# Designing a minibinder for the immunity protein CdiI

The target is the ribonuclease toxin immunity protein CdiI from Oxalobacteraceae.

Target sequence: MDIFENVNTKIGPTWIVKEFFNSLQSQERFLWALRLIVDRRGCAVNYDYCFFSDLNDPDPEYHFSGVKIGIGDDEIQLTDEEFAEFLGRACERYMQLHPEEKDEVTSILRG

Starting binder, the first reference: MDLKRLLKAARGGMVVIHKDEDGELNLIKKDGIIYIYVPSEKQKEKYEKLLEELIKEPESEKELELFKNTEIIVVN

All structures and binding outcomes here are computer predictions, not measurements.

## The first strand and first helix

Q: Binder V15 touches target W32 and L36, and its backbone pairs with target G42 and A44. What does V15M do?

A: Predicted binding is about the same, so the reference stays. Methionine keeps L36 and the backbone pairing but loses W32, while binder G13 gains a backbone hydrogen bond to target Y62.

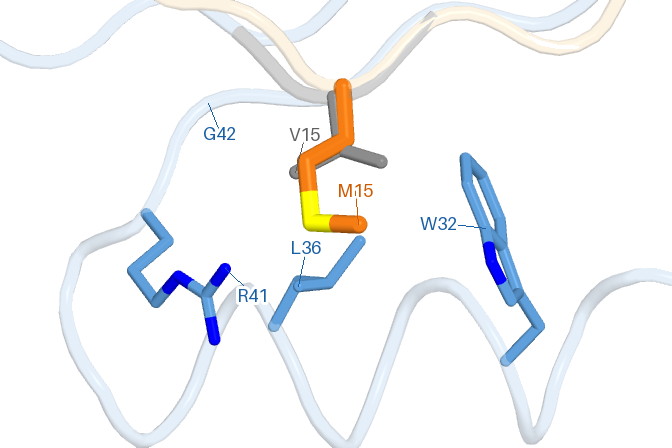
V15M beside target W32, L36, R41 and G42, with the old side chain gray, the new one orange and target residues blue. The close-ups each come from a single predicted structure, whose polar contacts are dashed; the discussion ignores those that don't recur across predictions.

Q: Binder G12 only grazes target D57 and Y62. How does G12R fare?

A: It is predicted to bind better and becomes the reference. Arginine lies against target F51, forms a salt bridge with E61 and hydrogen-bonds through its backbone to Y62. These gains apparently outweigh the nearby positive charge of target K68.

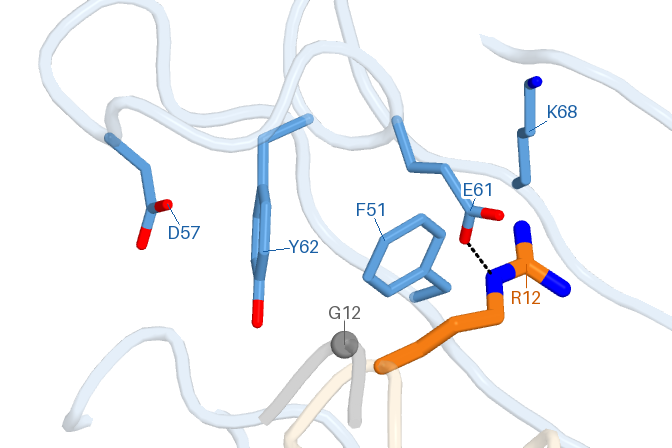
G12R with target F51, D57, E61, Y62 and K68.

Q: Binder L6 rests against target Y47. What follows from L6K?

A: The calculation strongly disfavors it. Lysine finds no lasting contact. Although binder M1 reaches Y47, binder D2 and R5 lose their packing there, and R5 loses its salt bridge to target D73. Leucine may help seat this end of the helix.

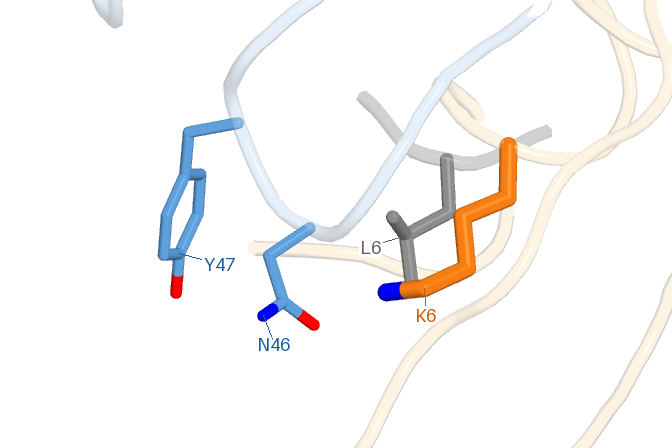
L6K near target N46 and Y47.

Q: Binder R5 touches target Y47, hydrogen-bonds to the G72 backbone and forms a salt bridge with D73. What about R5M?

A: It is predicted to bind far worse. Methionine keeps only the Y47 contact, suggesting that a long nonpolar chain cannot replace arginine's charged, hydrogen-bonding tip.

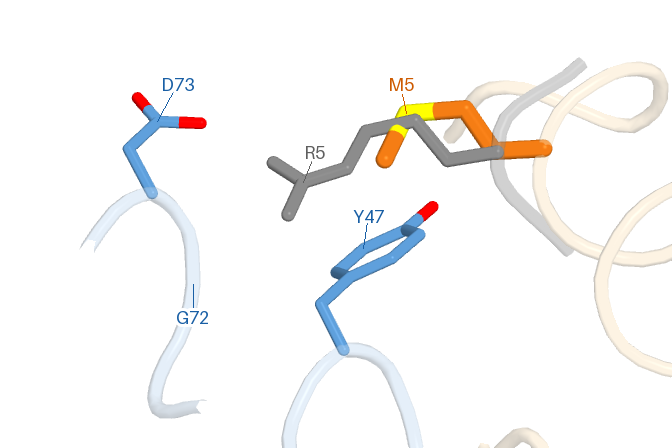
R5M with target Y47, G72 and D73.

## The connecting loop and first strand

Q: Binder R12 meets target F51, E61 and Y62, while binder M14, in the loop, nestles against target G42, C43, Y49 and F51. What happens with R12N and M14Q together?

A: The predicted effect is strongly negative. N12 merely brushes Y62, and Q14 loses C43 and Y49. Polar amides probably suit this largely aromatic surface poorly, though the step cannot separate the two changes.

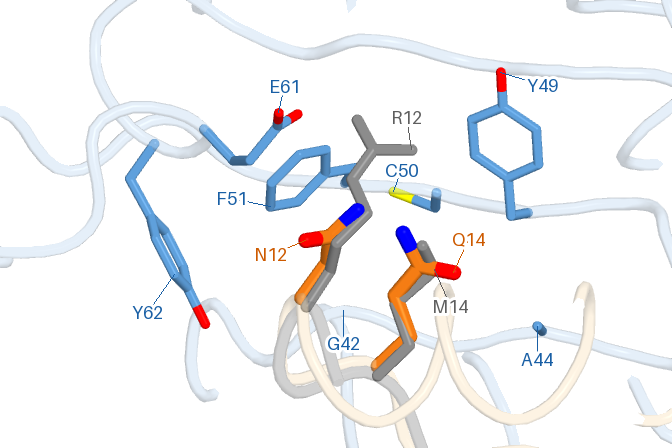
R12N and M14Q among target G42, Y49, F51, E61 and Y62.

Q: Binder V15 sits against target W32 and L36. How does V15I compare?

A: The calculation shows no clear preference, and valine stays. Isoleucine preserves the contacts and backbone pairing and also reaches target R41, with no evident benefit.

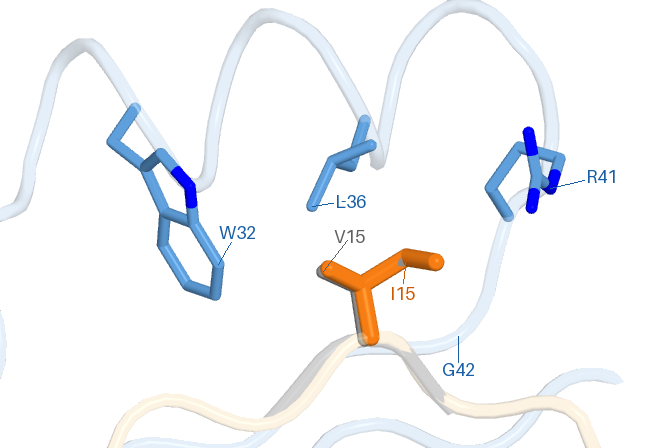
V15I beside target W32, L36, R41 and G42.

Q: Binder K19 hydrogen-bonds to target Q27, lies near the positive R29 and bonds through its backbone to N46. What does K19M do?

A: Predicted binding hardly moves, so lysine stays. Only the backbone bond to N46 remains. Relief from charge repulsion may offset the lost bonds to Q27.

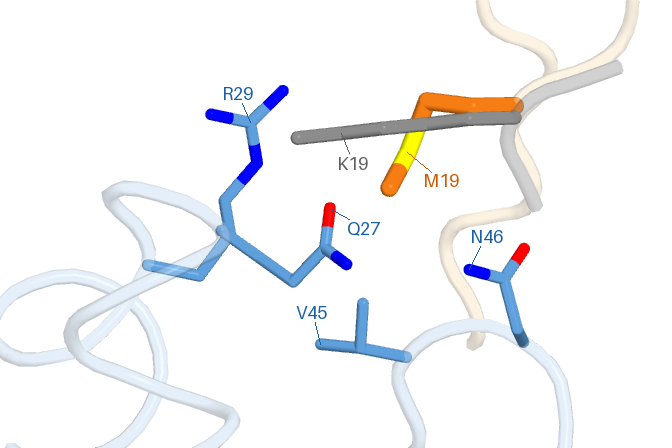
K19M with target Q27, R29, V45 and N46.

## Around target Y47

Q: Binder L6 leans on the ring of target Y47. What is the effect of L6E?

A: It is predicted to impair binding. Glutamate still touches Y47, so lost contact is not the explanation. With both lysine and glutamate disfavored, the position seems to prefer a nonpolar side chain.

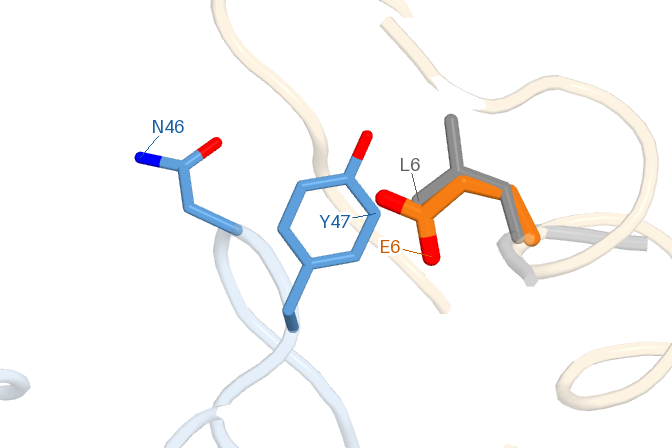
L6E near target N46 and Y47.

Q: Binder R5 spans target Y47, G72 and D73. How does R5H fare?

A: It is predicted to bind much worse. Histidine holds no stable contact, and binder L6 and H18 lose their packing with Y47. The shorter, mostly neutral side chain probably cannot match arginine's reach or charge.

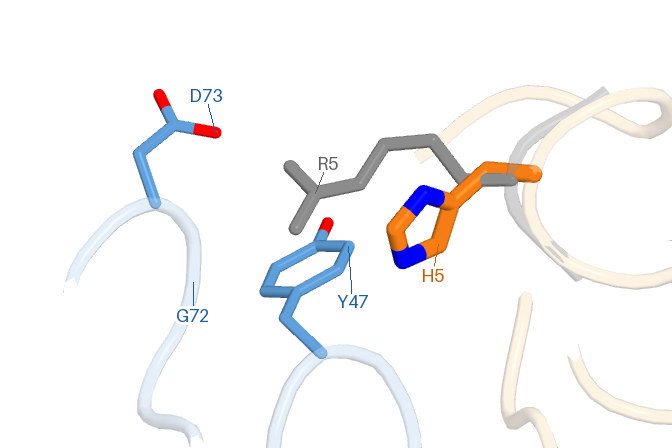
R5H with target Y47, G72 and D73.

Q: What if R5A replaces that same arginine, which engages target Y47, G72 and D73?

A: The predicted effect is negative. Alanine still touches Y47, but the hydrogen bond and salt bridge are gone, which likely accounts for the cost.

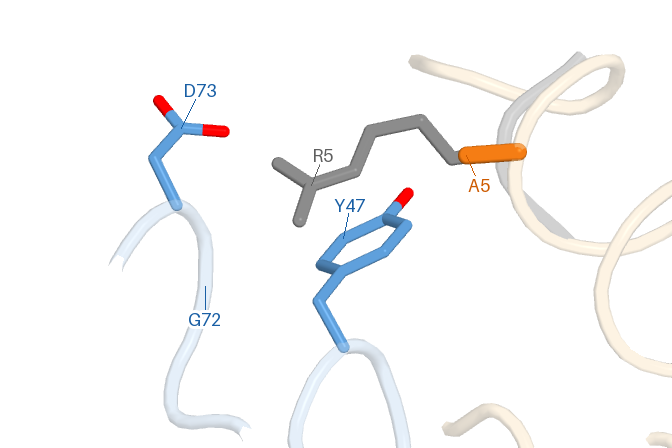
R5A beside target Y47, G72 and D73.

Q: Binder R5 pairs its positive charge with target D73 while touching Y47 and G72. What does R5D do?

A: It is heavily disfavored by the calculation. Aspartate makes no persistent contact, and binder D2, L6 and H18 no longer rest on Y47, although binder M1 now does. Repulsion from D73 may unsettle the whole cluster.

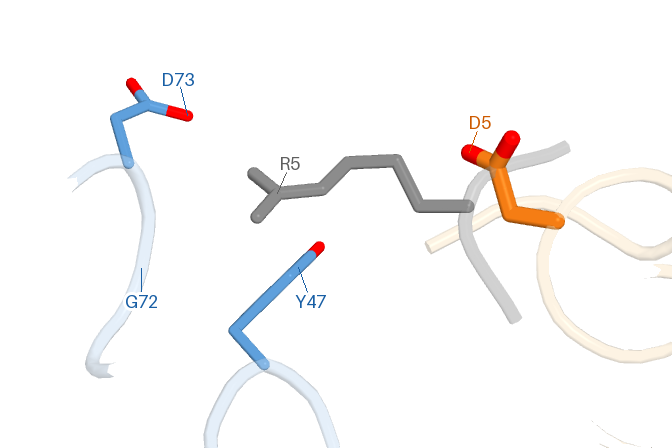
R5D near target Y47, G72 and D73.

Q: Binder D2, just ahead of the first helix, touches target Y47. What about D2I?

A: It is predicted to bind worse. Isoleucine also touches Y47, but binder L6 and H18 lose their packing there. The branched side chain may disturb how its neighbors fit around the ring.

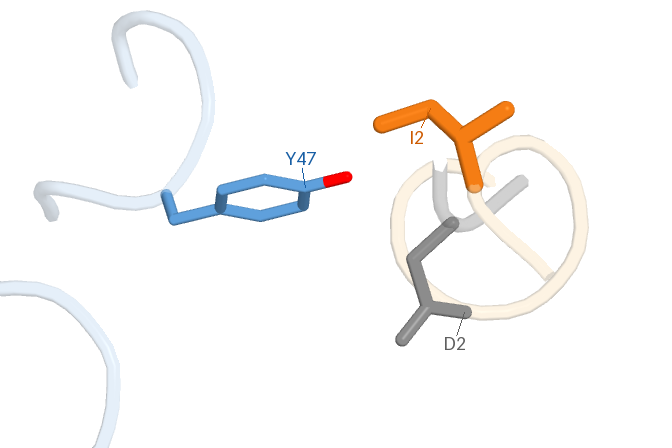
D2I beside target Y47.

Q: Binder A9, in the helix, has no consistent target partner. Binder H18, in the strand, hydrogen-bonds to target N46 and touches Y47. What do A9F and H18F do together?

A: The pair is predicted to improve binding, and both join R12 in the reference. F9 reaches target A44, Y47 and Y49, while F18 lies against N46 and Y47 without the hydrogen bond. Fuller burial of the tyrosines is a plausible reason, but neither change can be credited alone.

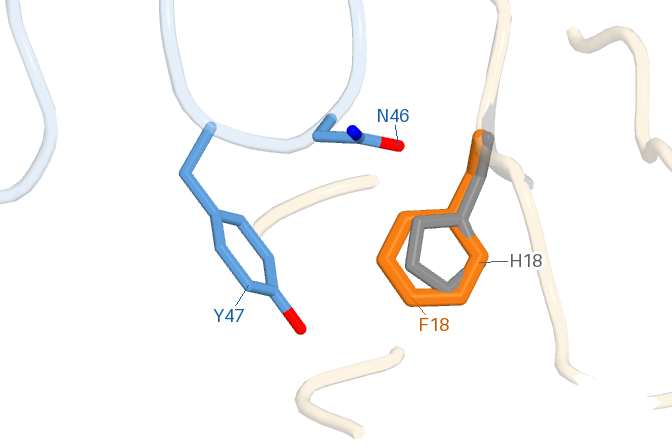
H18F with target N46 and Y47.

## Around target G42 and F51

Q: Binder F9 contacts target A44, Y47 and Y49, and binder M14 contacts target G42, C43, Y49 and F51. What follows from F9I with M14R?

A: The calculation disfavors the pair. I9 loses A44. R14 leaves C43, Y49 and F51 for target R41 and Y62, and forms salt bridges with D54 and D57. Binder D2 and L6 also lose their packing on Y47. The new charge pairs apparently do not repay the lost packing, though either change could be responsible.

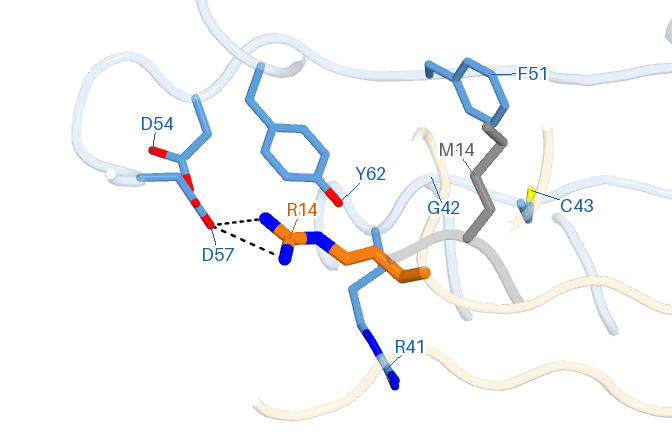
M14R among target R41, G42, C43, F51, D54, D57 and Y62.

Q: Binder V15 still touches target W32 and L36. What does V15M do with F9, R12 and F18 present?

A: This time it is favored by the calculation and enters the reference. Methionine again keeps L36 and the backbone pairing and loses W32, so the contacts do not explain the gain. The contrast with the first step suggests that a change's value depends on the surrounding sequence.

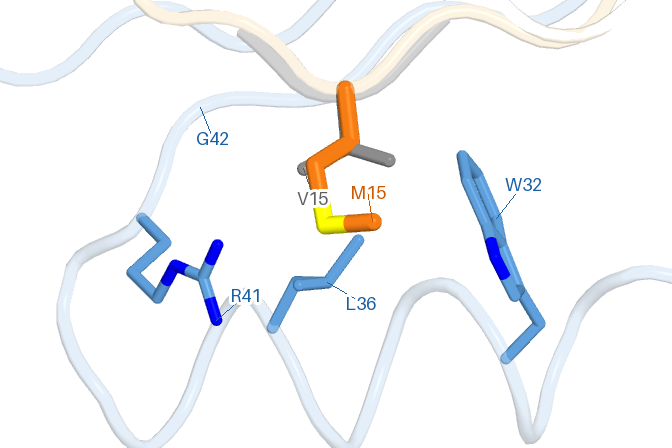
V15M with target W32, L36, R41 and G42.

Q: Binder M14 lies across target G42, C43, Y49 and F51. How does M14S fare?

A: It is predicted to impair binding severely. Serine loses C43 and Y49, and new contacts from binder F9 and R11 do not compensate. Glutamine and arginine lose those partners too, but here the change stands alone, supporting a need for methionine's long nonpolar chain.

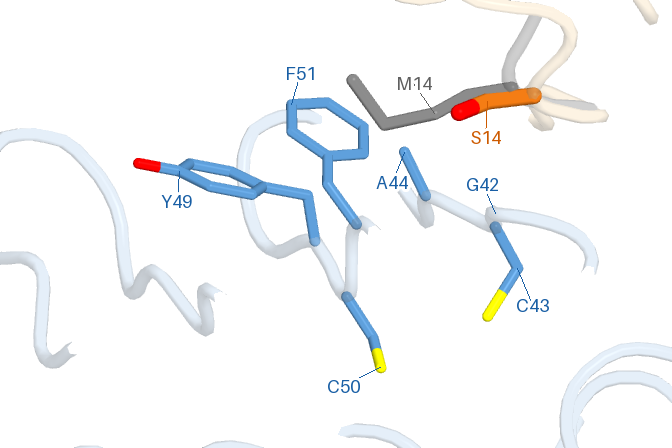
M14S beside target G42, C43, Y49 and F51.

Q: Binder R12 touches target F51, forms a salt bridge with E61 and bonds through its backbone to Y62. What does R12M do?

A: The predicted effect is roughly neutral, and arginine stays. Methionine gives up the salt bridge but keeps the F51 contact and the Y62 bond. The earlier gain from G12R may therefore owe more to these interactions than to charge.

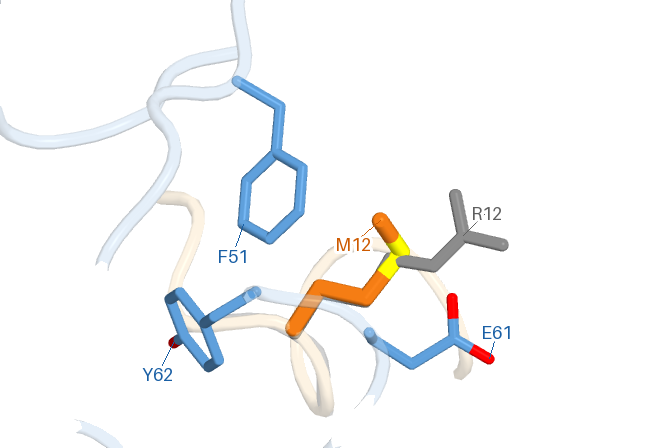
R12M with target F51, E61 and Y62.

## The whole interface

The best design carries A9F, G12R, V15M and H18F. It is predicted to bind far better than the start, and its interface is modelled with confidence.

Final sequence: MDLKRLLKFARRGMMVIFKDEDGELNLIKKDGIIYIYVPSEKQKEKYEKLLEELIKEPESEKELELFKNTEIIVVN

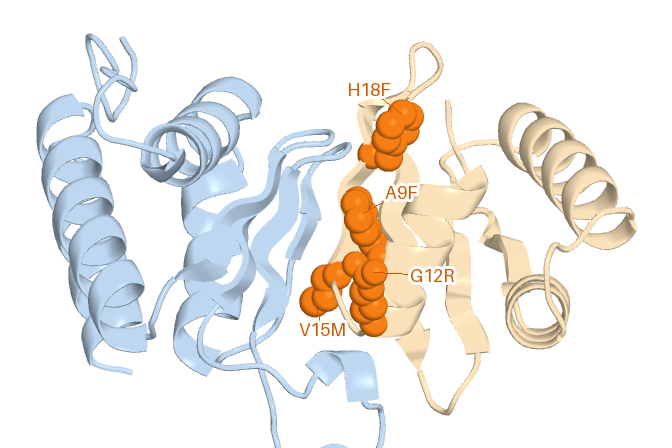
The final complex, with the target pale blue, the binder pale orange and side chains that differ from the start as orange spheres.

The predictions favor a binder whose first strand pairs with the backbone of target G42, A44 and N46 through positions 15 and 17, while nonpolar side chains cover target Y47, Y49 and F51. On the binder, they favor leucine at 6, methionine at 14 and phenylalanines at 9 and 18, introduced as a pair. Arginine at 5, linking target Y47, G72 and D73, is preferred over every replacement tried.

Binder position 12 accepts arginine or methionine, both long enough to reach target F51, and position 19 accepts lysine or methionine. Position 15 tolerates valine, isoleucine or methionine, with methionine favored once the other retained changes are present.

The predictions argue against a charge at binder position 6, a small or polar residue at 14, isoleucine in place of D2, and changes that loosen the cluster around target Y47.